Biochemist: The target is a DUF86 domain-containing protein from unclassified Candidatus Micrarchaeota: MDEFQSTANRIRKYFEDLEEYRGLSLDEKRDYYAASMVVFSIINESLMCSELFMAKKHFGAPSTYKEMIDALAQKGIVEQGLAGRMKVLITLRNMISHEYGEIKPKDIVGLIRKIDVAREFVSALAKKY

The starting antibody Fv, numbered sequentially along each chain, is: VH: DVQLQESGPGLVKPSQSLSLTCSVTGYSITSGYFWNWIRQFPGNKLEWMGYINRGGNTEYNPSLKNRVSITRDTSKNQFFLKLNSVTAEDTARYYCTRSSKAIMYWGQGTLVTVSA VL: DIVMTQSQKFMSTSVGDRVSITCKASQNYLPSVAWYQQKPGQSPKLLIYSVSDRFTGVPDRFTGSGSGTDFTLTINNMKSEDLADYFCQQSIYNILTFGAGTKLELK

Predicted starting complex, target first:
């Protein structure tokens, strides 16, 4: 099994794990920590899929993930709208993880509400891989 | 150890509401998992109707629109199905289930006939 | 809009055969796929979850496979007790959908 397919399978399993946290307030710390770990893993593994795609297609090595996503959209691999939503997802993950004060359960709930963008993104990559 | 048992009327008249109870033993419905209602029509077609999760949030099959609601009584460890405005096409065997990655626990099912 | 299609409603087979039951998802959104067996008068029983993971107590002659939109339940060395209805099921966007089922019968 190649590395792209292995990464996509891990993403699918993370989405399975995430399902129990959808629609919860995440006020209990065990739920909050578990959901945070799962949702960040989905995003990070989805970006790994884009790295693997870029390497396989010899599209270069942009210095940021947002530049990588822009390159994929420019080459017609993902639609511009999906690329934009994926970049918003990256921005939200970054803001939550280190910039704007204490991370709160509502921030993770919000990220979970948007996480299916990553599923669509990986699906678009897999279709052209 | 986990058991789910459906109960409720087996005969419902058209245009009325169908109401069923799932009684759960061996696990608290607030501790984890998804608590679903699934029905099976004559001809064996299965249809997921919706769930209530451990936090009390619900999700419903869009094809049932606003006819379905799922509620619970945590003190009795029970969850409930209400289906409004029934027709003969709602005649089916109704199951309550517990799921996580898949549906691992099924009740026995209760037959509900919608007839005048 | 999320649909699972089992195109074969009936399949004729013999004891000892290798049987493959197929299911197609309408879109490739990395669906979590499960397979269920149902015998007359019984509730469905889980066989396979997460595409290929065998549920506890399920004989290893049952295997699940697939990727993208195409998924398969394979029964190696078919036995008479394997005659049943088989349903695929996907979960995506918190919505569960079932295929219409495939009835496995003797030739």
């Amino acid at each position: 099994m190649d590395e792209f397919q292995s990464t996509a399978n891990r993403i699918r399993k993370y989405f399975e794990d995430l399902e129990e946290y959808r629609g919860l307030s995440l006020d209990e710390k065990r739920d909050y920590y578990a959901a945070s770990m799962v949702v960040f893993s989905i995003i990070n593994e989805s970006l790994m899929c884009s790295e693997l795609f870029m390497a396989k297609k010899h599209f270069g090595a942009p210095s940021t993930y947002k530049e990588m996503i822009d390159a994929l959209a420019q080459k017609g691999i993902v639609e511009q709208g999906l690329a934009g939503r994926m970049k918003v997802l990256i921005t939200l993950r970054n803001m939550i993880s280190h910039e704007y004060g204490e991370i709160k359960p509502k921030d993770i709930v919000g990220l979970i509400r948007k996480i299916d963008v990553a599923r669509e993104f990986v699906s678009a990559l897999a279709k052209k891989y | 150890d986990v058991q789910l048992q459906e109960s409720g009327p087996g005969l419902v008249k058209p245009s009325q509401s169908l109401s069923l109870t799932c009684s759960v033993t061996g696990y608290s419905i607030t501790s984890g998992y998804f608590w679903n209602w699934i029905r099976q029509f004559p001809g064996n077609k299965l249809e997921w109707m919706g769930y209530i999760n451990r936090g009390g949030n619900t999700e419903y099959n869009p094809s049932l629109k606003n006819r379905v609601s799922i509620t619970r009584d945590t003190s009795k460890n029970q969850f409930f199905l209400k289906l409004n405005s029934v027709t003969a096409e709602d005649t089916a065997r109704y199951y309550c289930t517990r799921s996580s990655k898949a549906i691992m626990y099924w009740g026995q099912g209760t037959l509900v006939t919608v007839s005048a | 809009d999320i649909v699972m299609t089992q195109s074969q409603k009936f399949m004729s087979t013999s004891v000892g055969d290798r049987v493959s039951i197929t299911c197609k998802a309408s879109q490739n959104y990395l669906p979590s796929v499960a397979w269920y067996q149902q015998k007359p008068g019984q509730s469905p029983k889980l066989l396979i979850y997460s595409v290929s993971d065998r549920f506890t107590g399920v004989p290893d002659r049952f295997t699940g496979s697939g990727s993208g939109t195409d998924f398969t339940l394979t029964i190696n060395n078919m036995k008479s007790e394997d005659l049943a209805d088989y349903f695929c099921q996907q979960s995506i966007y918190n919505i569960l959908t079932f295929g219409a089922g495939t009835k496995l019968e003797l030739k």

Structural biologist: The structures and every shift in binding are computed predictions, unconfirmed by measurement.

Biochemist: What does heavy Asn53Glu do in the first trial?

Structural biologist: Predicted affinity is lower. In CDR-H2, Asn53 only grazes the target's Arg22 and Leu24, and glutamate grazes just Leu24. The added charge finds no partner, though such faint contacts explain little.

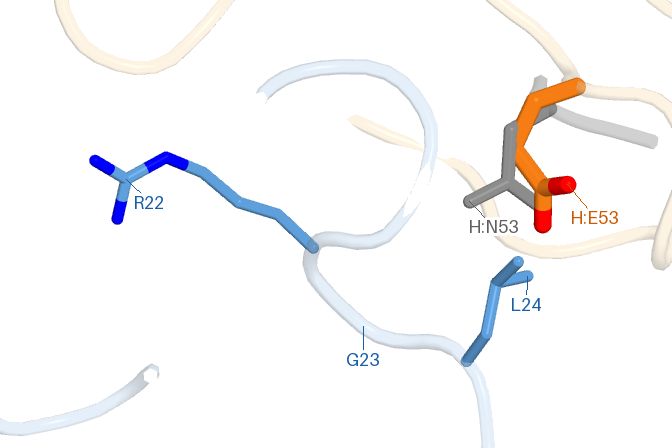
Heavy Asn53Glu by target Arg22, Gly23 and Leu24, with the old side chain gray, the new one orange and target residues blue. The close-ups each come from a single predicted structure, whose polar contacts are dashed; the text follows the consensus of the predictions, so the two can differ.

Biochemist: And heavy Lys101Arg + light Tyr93Asn?

Structural biologist: The pair is predicted to bind worse. Either base at heavy 101, in CDR-H3, forms a salt bridge with target Asp17. In CDR-L3, Tyr93 lies against target Asp116 and Arg119, while asparagine hydrogen-bonds to both and to Arg22. Light Tyr29 loses its packing on target Ser123, but neither mutation can be singled out.

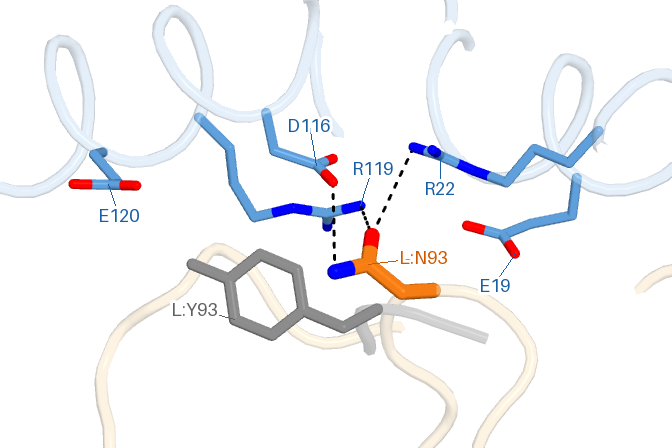
Light Tyr93Asn among target Glu19, Arg22, Asp116 and Arg119.

Biochemist: What about heavy Asn57Arg + light Leu30Ala?

Structural biologist: They are expected to reduce affinity sharply, and no reliable complex emerges. Heavy Asn57 had hydrogen-bonded to the backbone of target Gly23, and Leu30, in CDR-L1, had nestled against target Ile11, Arg12 and Val122. Alanine probably leaves that patch uncovered, though the bulky arginine could also contribute.

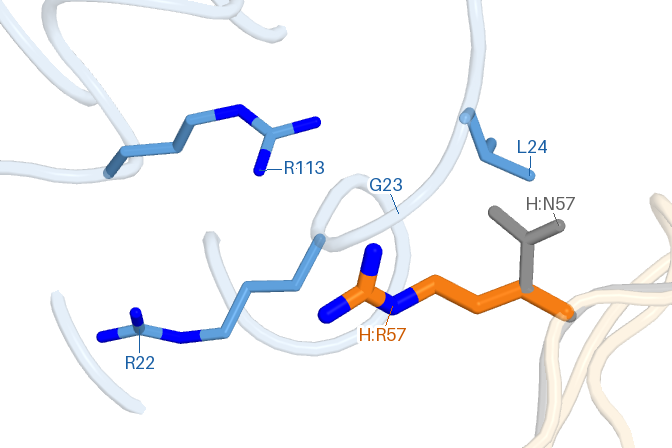
Heavy Asn57Arg, overlaid on the earlier pose, near target Arg22, Gly23 and Leu24.

Biochemist: How does light Tyr29Lys + Val51Ile fare?

Structural biologist: Predicted affinity is essentially unchanged, so the incumbent stays. Lys29 keeps the backbone hydrogen bond to target Arg119 and trades tyrosine's packing for a salt bridge with Glu120. Ile51, in CDR-L2, rests on target Arg12 as valine did. Light Asp53 loses its salt bridge to target Lys13, so gains and losses may cancel.

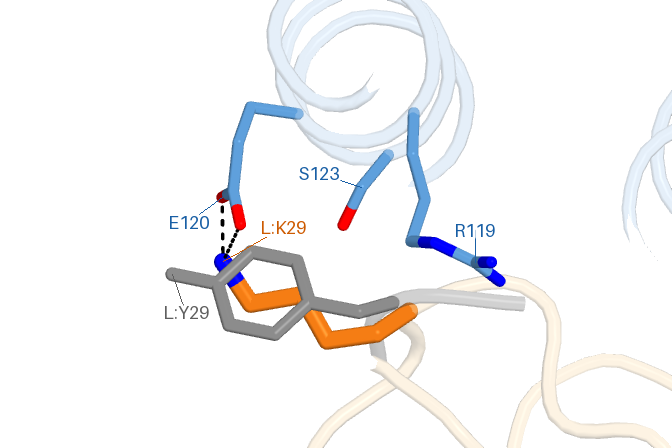
Light Tyr29Lys beside target Arg119, Glu120 and Ser123.

Biochemist: And heavy Asn53Gln + light Leu30Glu?

Structural biologist: Predicted affinity is much lower. Gln53 gains a hydrogen bond to the backbone of target Glu20, but Glu30 abandons leucine's packing and scarcely reaches Arg12. Light Tyr29 also loses its backbone bond to target Arg119. A carboxylate seems ill suited to the largely nonpolar patch that leucine covered.

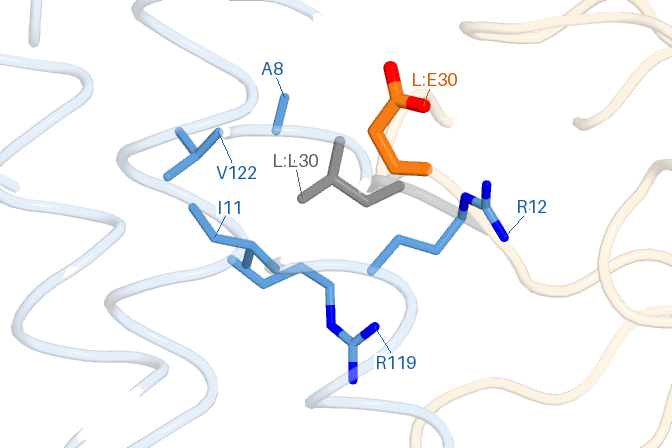
Light Leu30Glu facing target Ile11, Arg12 and Val122.

Biochemist: What comes of heavy Ser99Arg + light Tyr93Asn?

Structural biologist: This design is predicted to bind better and becomes the incumbent. Ser99, in CDR-H3, had no stable contact, whereas arginine reaches target Glu19 for a salt bridge. Asn93 again replaces ring packing with hydrogen bonds to target Arg22, Asp116 and Arg119, and light Asn94 gains bonds to Glu19. Since Asn93 also appeared in a losing pair, Arg99 may be the difference, but it is not tested alone.

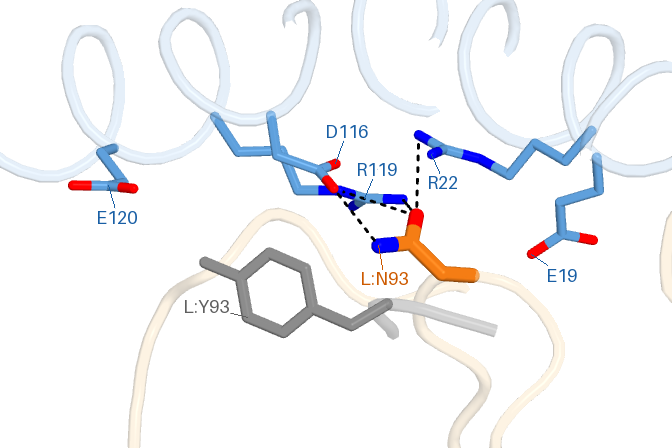
Light Tyr93Asn with target Glu19, Arg22, Asp116 and Arg119.

Biochemist: What about light Asn94Lys by itself?

Structural biologist: It is expected to reduce affinity. Asn94 packs against target Glu19 and makes hydrogen bonds to it involving both backbones. Lysine gives these up to lie against target Arg22, like charge beside like, and light Asn93 loses its bond to that arginine.

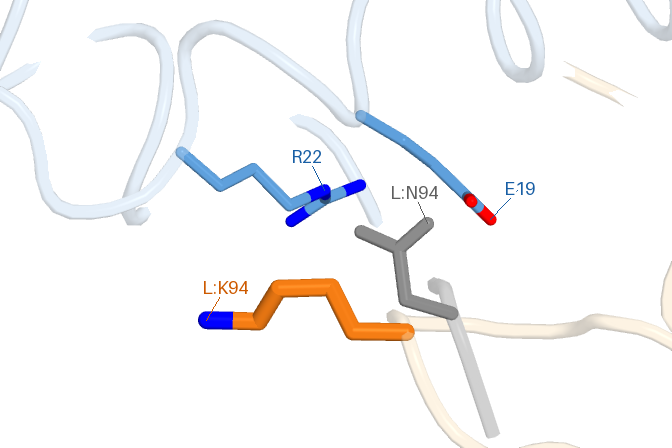
Light Asn94Lys between target Glu19 and Arg22.

Biochemist: And light Asn94His?

Structural biologist: Predicted affinity is again lower. Histidine keeps its own backbone bond to target Glu19 and touches Arg22, but loses the bond to Glu19's backbone. As with lysine, light Leu30 slips off target Arg12, suggesting that larger side chains here disturb the fit.

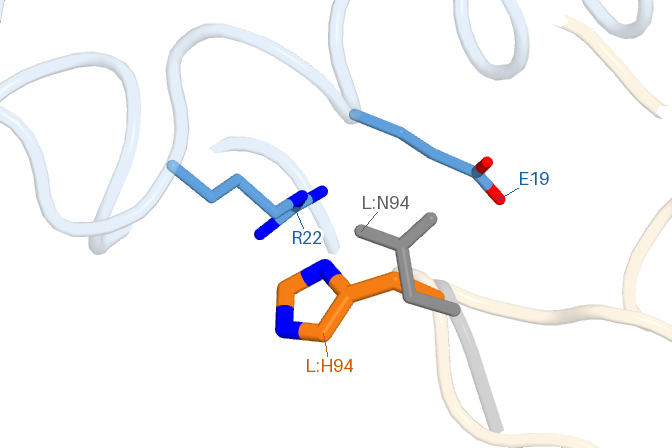
Light Asn94His near target Glu19 and Arg22.

Biochemist: What happens with light Ser32Ala + Ser91Pro?

Structural biologist: The variant is predicted to bind far worse. Ser32, in CDR-L1, hydrogen-bonds to target Glu16, and Ser91, in CDR-L3, to Glu19. Alanine merely packs against Arg12 and Glu16, while proline makes no lasting contact. Both hydroxyls are gone, and proline may reshape the loop. Light Leu30 also leaves target Ile11 and Arg12.

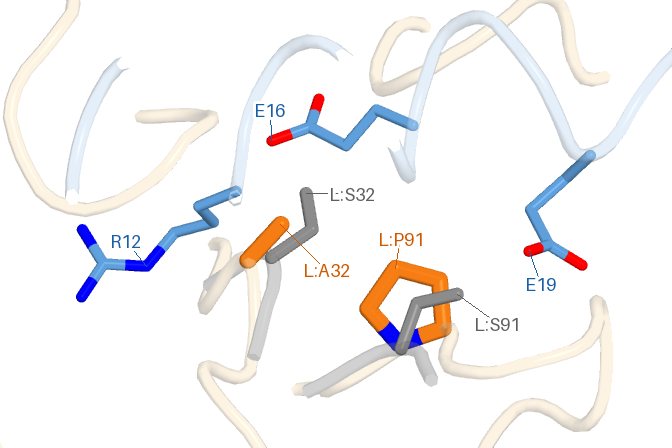
Light Ser32Ala + Ser91Pro with target Arg12, Glu16 and Glu19.

Biochemist: And light Leu30Asp + Ser91Tyr?

Structural biologist: Predicted affinity is far lower, despite new polar contacts. Asp30 forms a salt bridge with target Arg12 but surrenders the packing on Ile11 and Val122. Tyr91 bonds to Glu16 instead of Glu19. Every variant lacking Leu30 has fared badly, which suggests its hydrophobic contact matters, although each carried a second mutation.

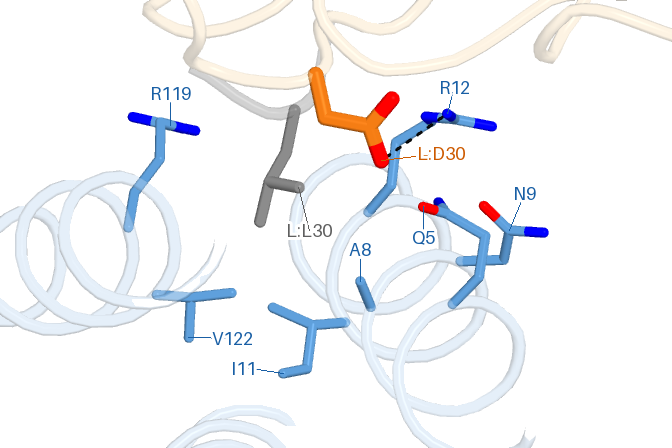
Light Leu30Asp near target Ile11, Arg12, Arg119 and Val122.

Biochemist: How about light Ser32Asn + Ser50Tyr?

Structural biologist: These are expected to reduce affinity greatly, and the prediction settles on no dependable pose. Both serines had hydrogen-bonded to target Glu16, and Ser50, in CDR-L2, also held Arg12. Larger residues may not fit so close to this helix, but there are no new contacts to judge from.

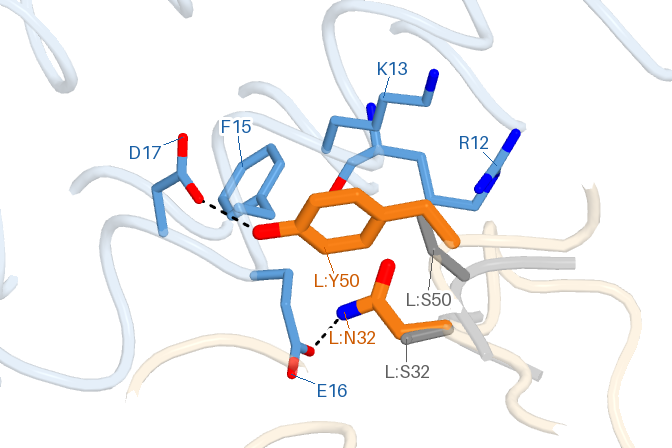
Light Ser32Asn + Ser50Tyr by target Arg12, Lys13 and Glu16.

Biochemist: And light Ser32Asn + Ser91Lys?

Structural biologist: That combination is predicted to bind worse. Lys91 replaces serine's hydrogen bond with salt bridges to target Glu16 and Glu19, and Asn32 bonds to Arg12 instead of Glu16. However, light Ser50 loses all its hydrogen bonds to Arg12 and Glu16. The new pairings apparently fail to repay the disrupted network.

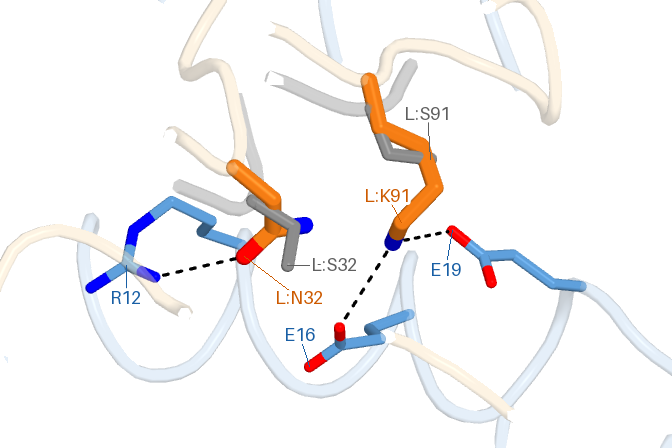
Light Ser32Asn + Ser91Lys beside target Arg12, Glu16 and Glu19.

Biochemist: What does light Val51Ile + Asn93Tyr do?

Structural biologist: It is expected to reduce affinity. Ile51 sits on target Arg12 like valine, while the restored tyrosine exchanges hydrogen bonds to Arg22, Asp116 and Arg119 for packing on the latter two. Light Ser50 and Asn94 lose backbone bonds too. Ile51 was part of a neutral pair earlier, so losing Asn93 is the likelier cause.

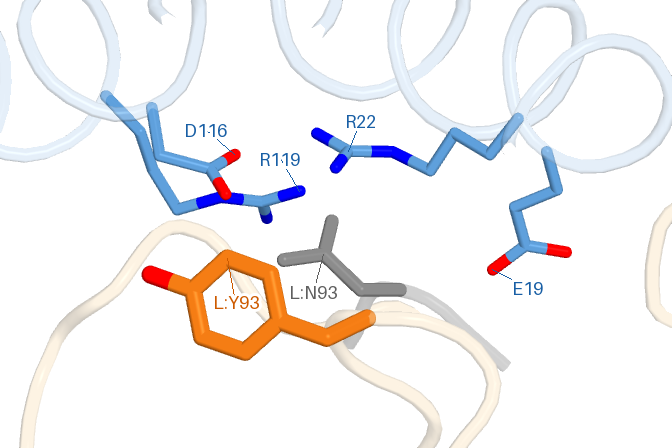
Light Asn93Tyr among target Arg22, Asp116 and Arg119.

Biochemist: And heavy Phe34Asp + light Ser32Arg?

Structural biologist: Predicted affinity is much lower, with no trustworthy binding arrangement. Phe34, in CDR-H1, had lain against target Glu19 and Glu20, where aspartate would probably be repelled. Arginine could complement target Glu16 in charge, yet may be too large for Ser32's place. Either could be responsible.

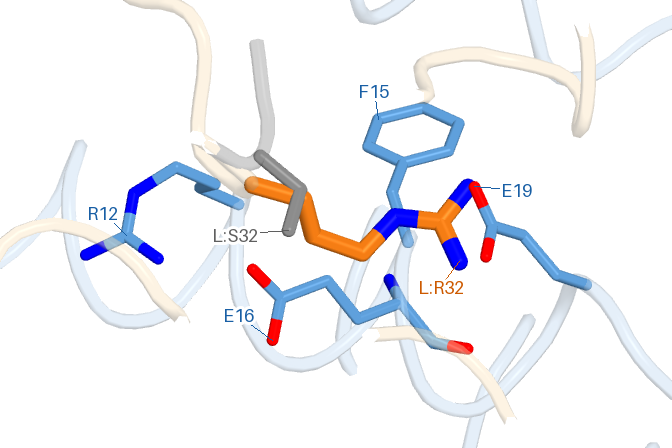
Light Ser32Arg, superimposed on the earlier pose, with target Arg12, Glu16 and Glu19.

Biochemist: What about light Asn94Gly?

Structural biologist: It is expected to enhance affinity, and becomes the incumbent. Glycine retains only its backbone hydrogen bond to target Glu19, losing asparagine's other contacts, so the contacts don't explain the gain. Given the lysine and histidine results, less bulk or more backbone freedom may suit this turn of CDR-L3.

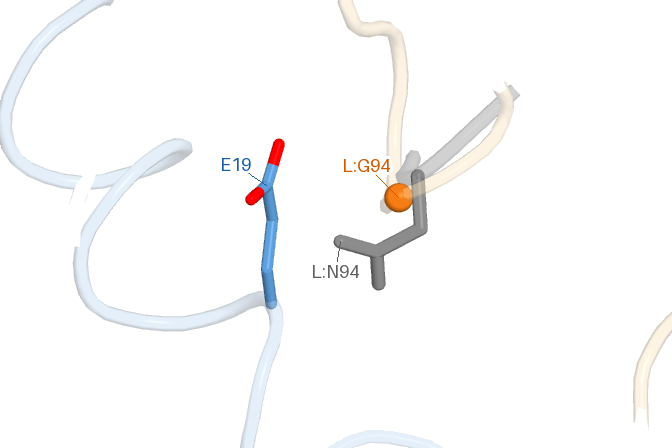
Light Asn94Gly next to target Glu19.

Biochemist: How does heavy Arg54Lys + light Ser50Gly fare?

Structural biologist: It is predicted to bind much worse. Lys54, in CDR-H2, preserves arginine's salt bridge with target Asp31 and adds packing on Leu24. Gly50 loses serine's hydrogen bonds to target Arg12 and Glu16 and only brushes them. That loss looks the more probable cause, though the mutations are not separated.

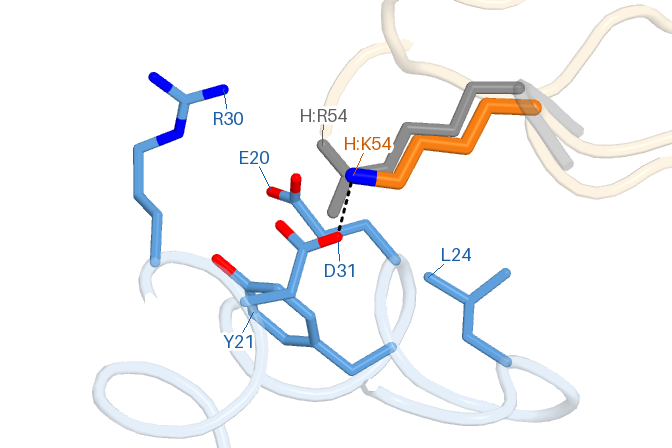
Heavy Arg54Lys near target Glu20, Leu24 and Asp31.

Biochemist: And heavy Phe34Leu?

Structural biologist: Predicted affinity is higher, so this mutation is kept. Leucine packs against target Glu19 and Glu20 as phenylalanine did. Heavy Tyr33 gains a backbone hydrogen bond to Glu20, and heavy Asn53 bonds to the backbone of Arg22, while light Gly94 loses its bond to Glu19. A smaller hydrophobic residue may let the heavy loops settle closer.

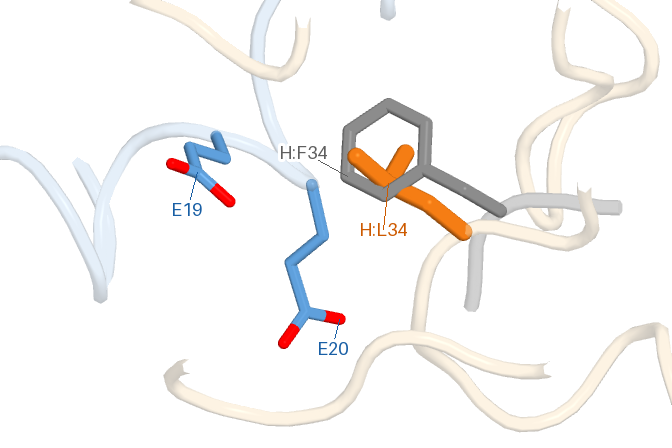
Heavy Phe34Leu against target Glu19 and Glu20.

Biochemist: Which design is best overall?

Structural biologist: The one carrying heavy Phe34Leu + Ser99Arg and light Tyr93Asn + Asn94Gly. It is predicted to bind far better than the start, with a confidently modelled interface. Its sequence is: VH: DVQLQESGPGLVKPSQSLSLTCSVTGYSITSGYLWNWIRQFPGNKLEWMGYINRGGNTEYNPSLKNRVSITRDTSKNQFFLKLNSVTAEDTARYYCTRRSKAIMYWGQGTLVTVSA VL: DIVMTQSQKFMSTSVGDRVSITCKASQNYLPSVAWYQQKPGQSPKLLIYSVSDRFTGVPDRFTGSGSGTDFTLTINNMKSEDLADYFCQQSINGILTFGAGTKLELK

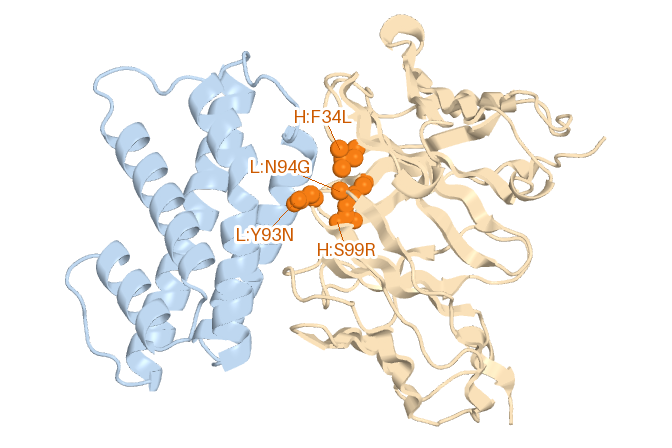
The final complex, with the target pale blue, the binder pale orange and side chains differing from the start as orange spheres.

Biochemist: So what does this target want from a binder?

Structural biologist: The predictions favor a hydrophobic leucine at light 30, covering target Ile11, Arg12 and Val122, and small hydroxyl side chains at light 32, 50 and 91, bonding to Arg12, Glu16 and Glu19. They favor asparagine at light 93 for the charged cluster of Arg22, Asp116 and Arg119, with glycine beside it at 94. On the heavy chain, they favor leucine at 34 against Glu19 and Glu20, and arginines at 99 and 54 paired with Glu19 and Asp31. Light 29 and 51 seem more tolerant.

They disfavor shrinking or charging light 30, replacing those three serines, enlarging light 94, and putting an acid at heavy 53 or perhaps 34, although much of this rests on paired mutations. An extra salt bridge is not expected to help when it costs close packing or an existing hydrogen-bond network.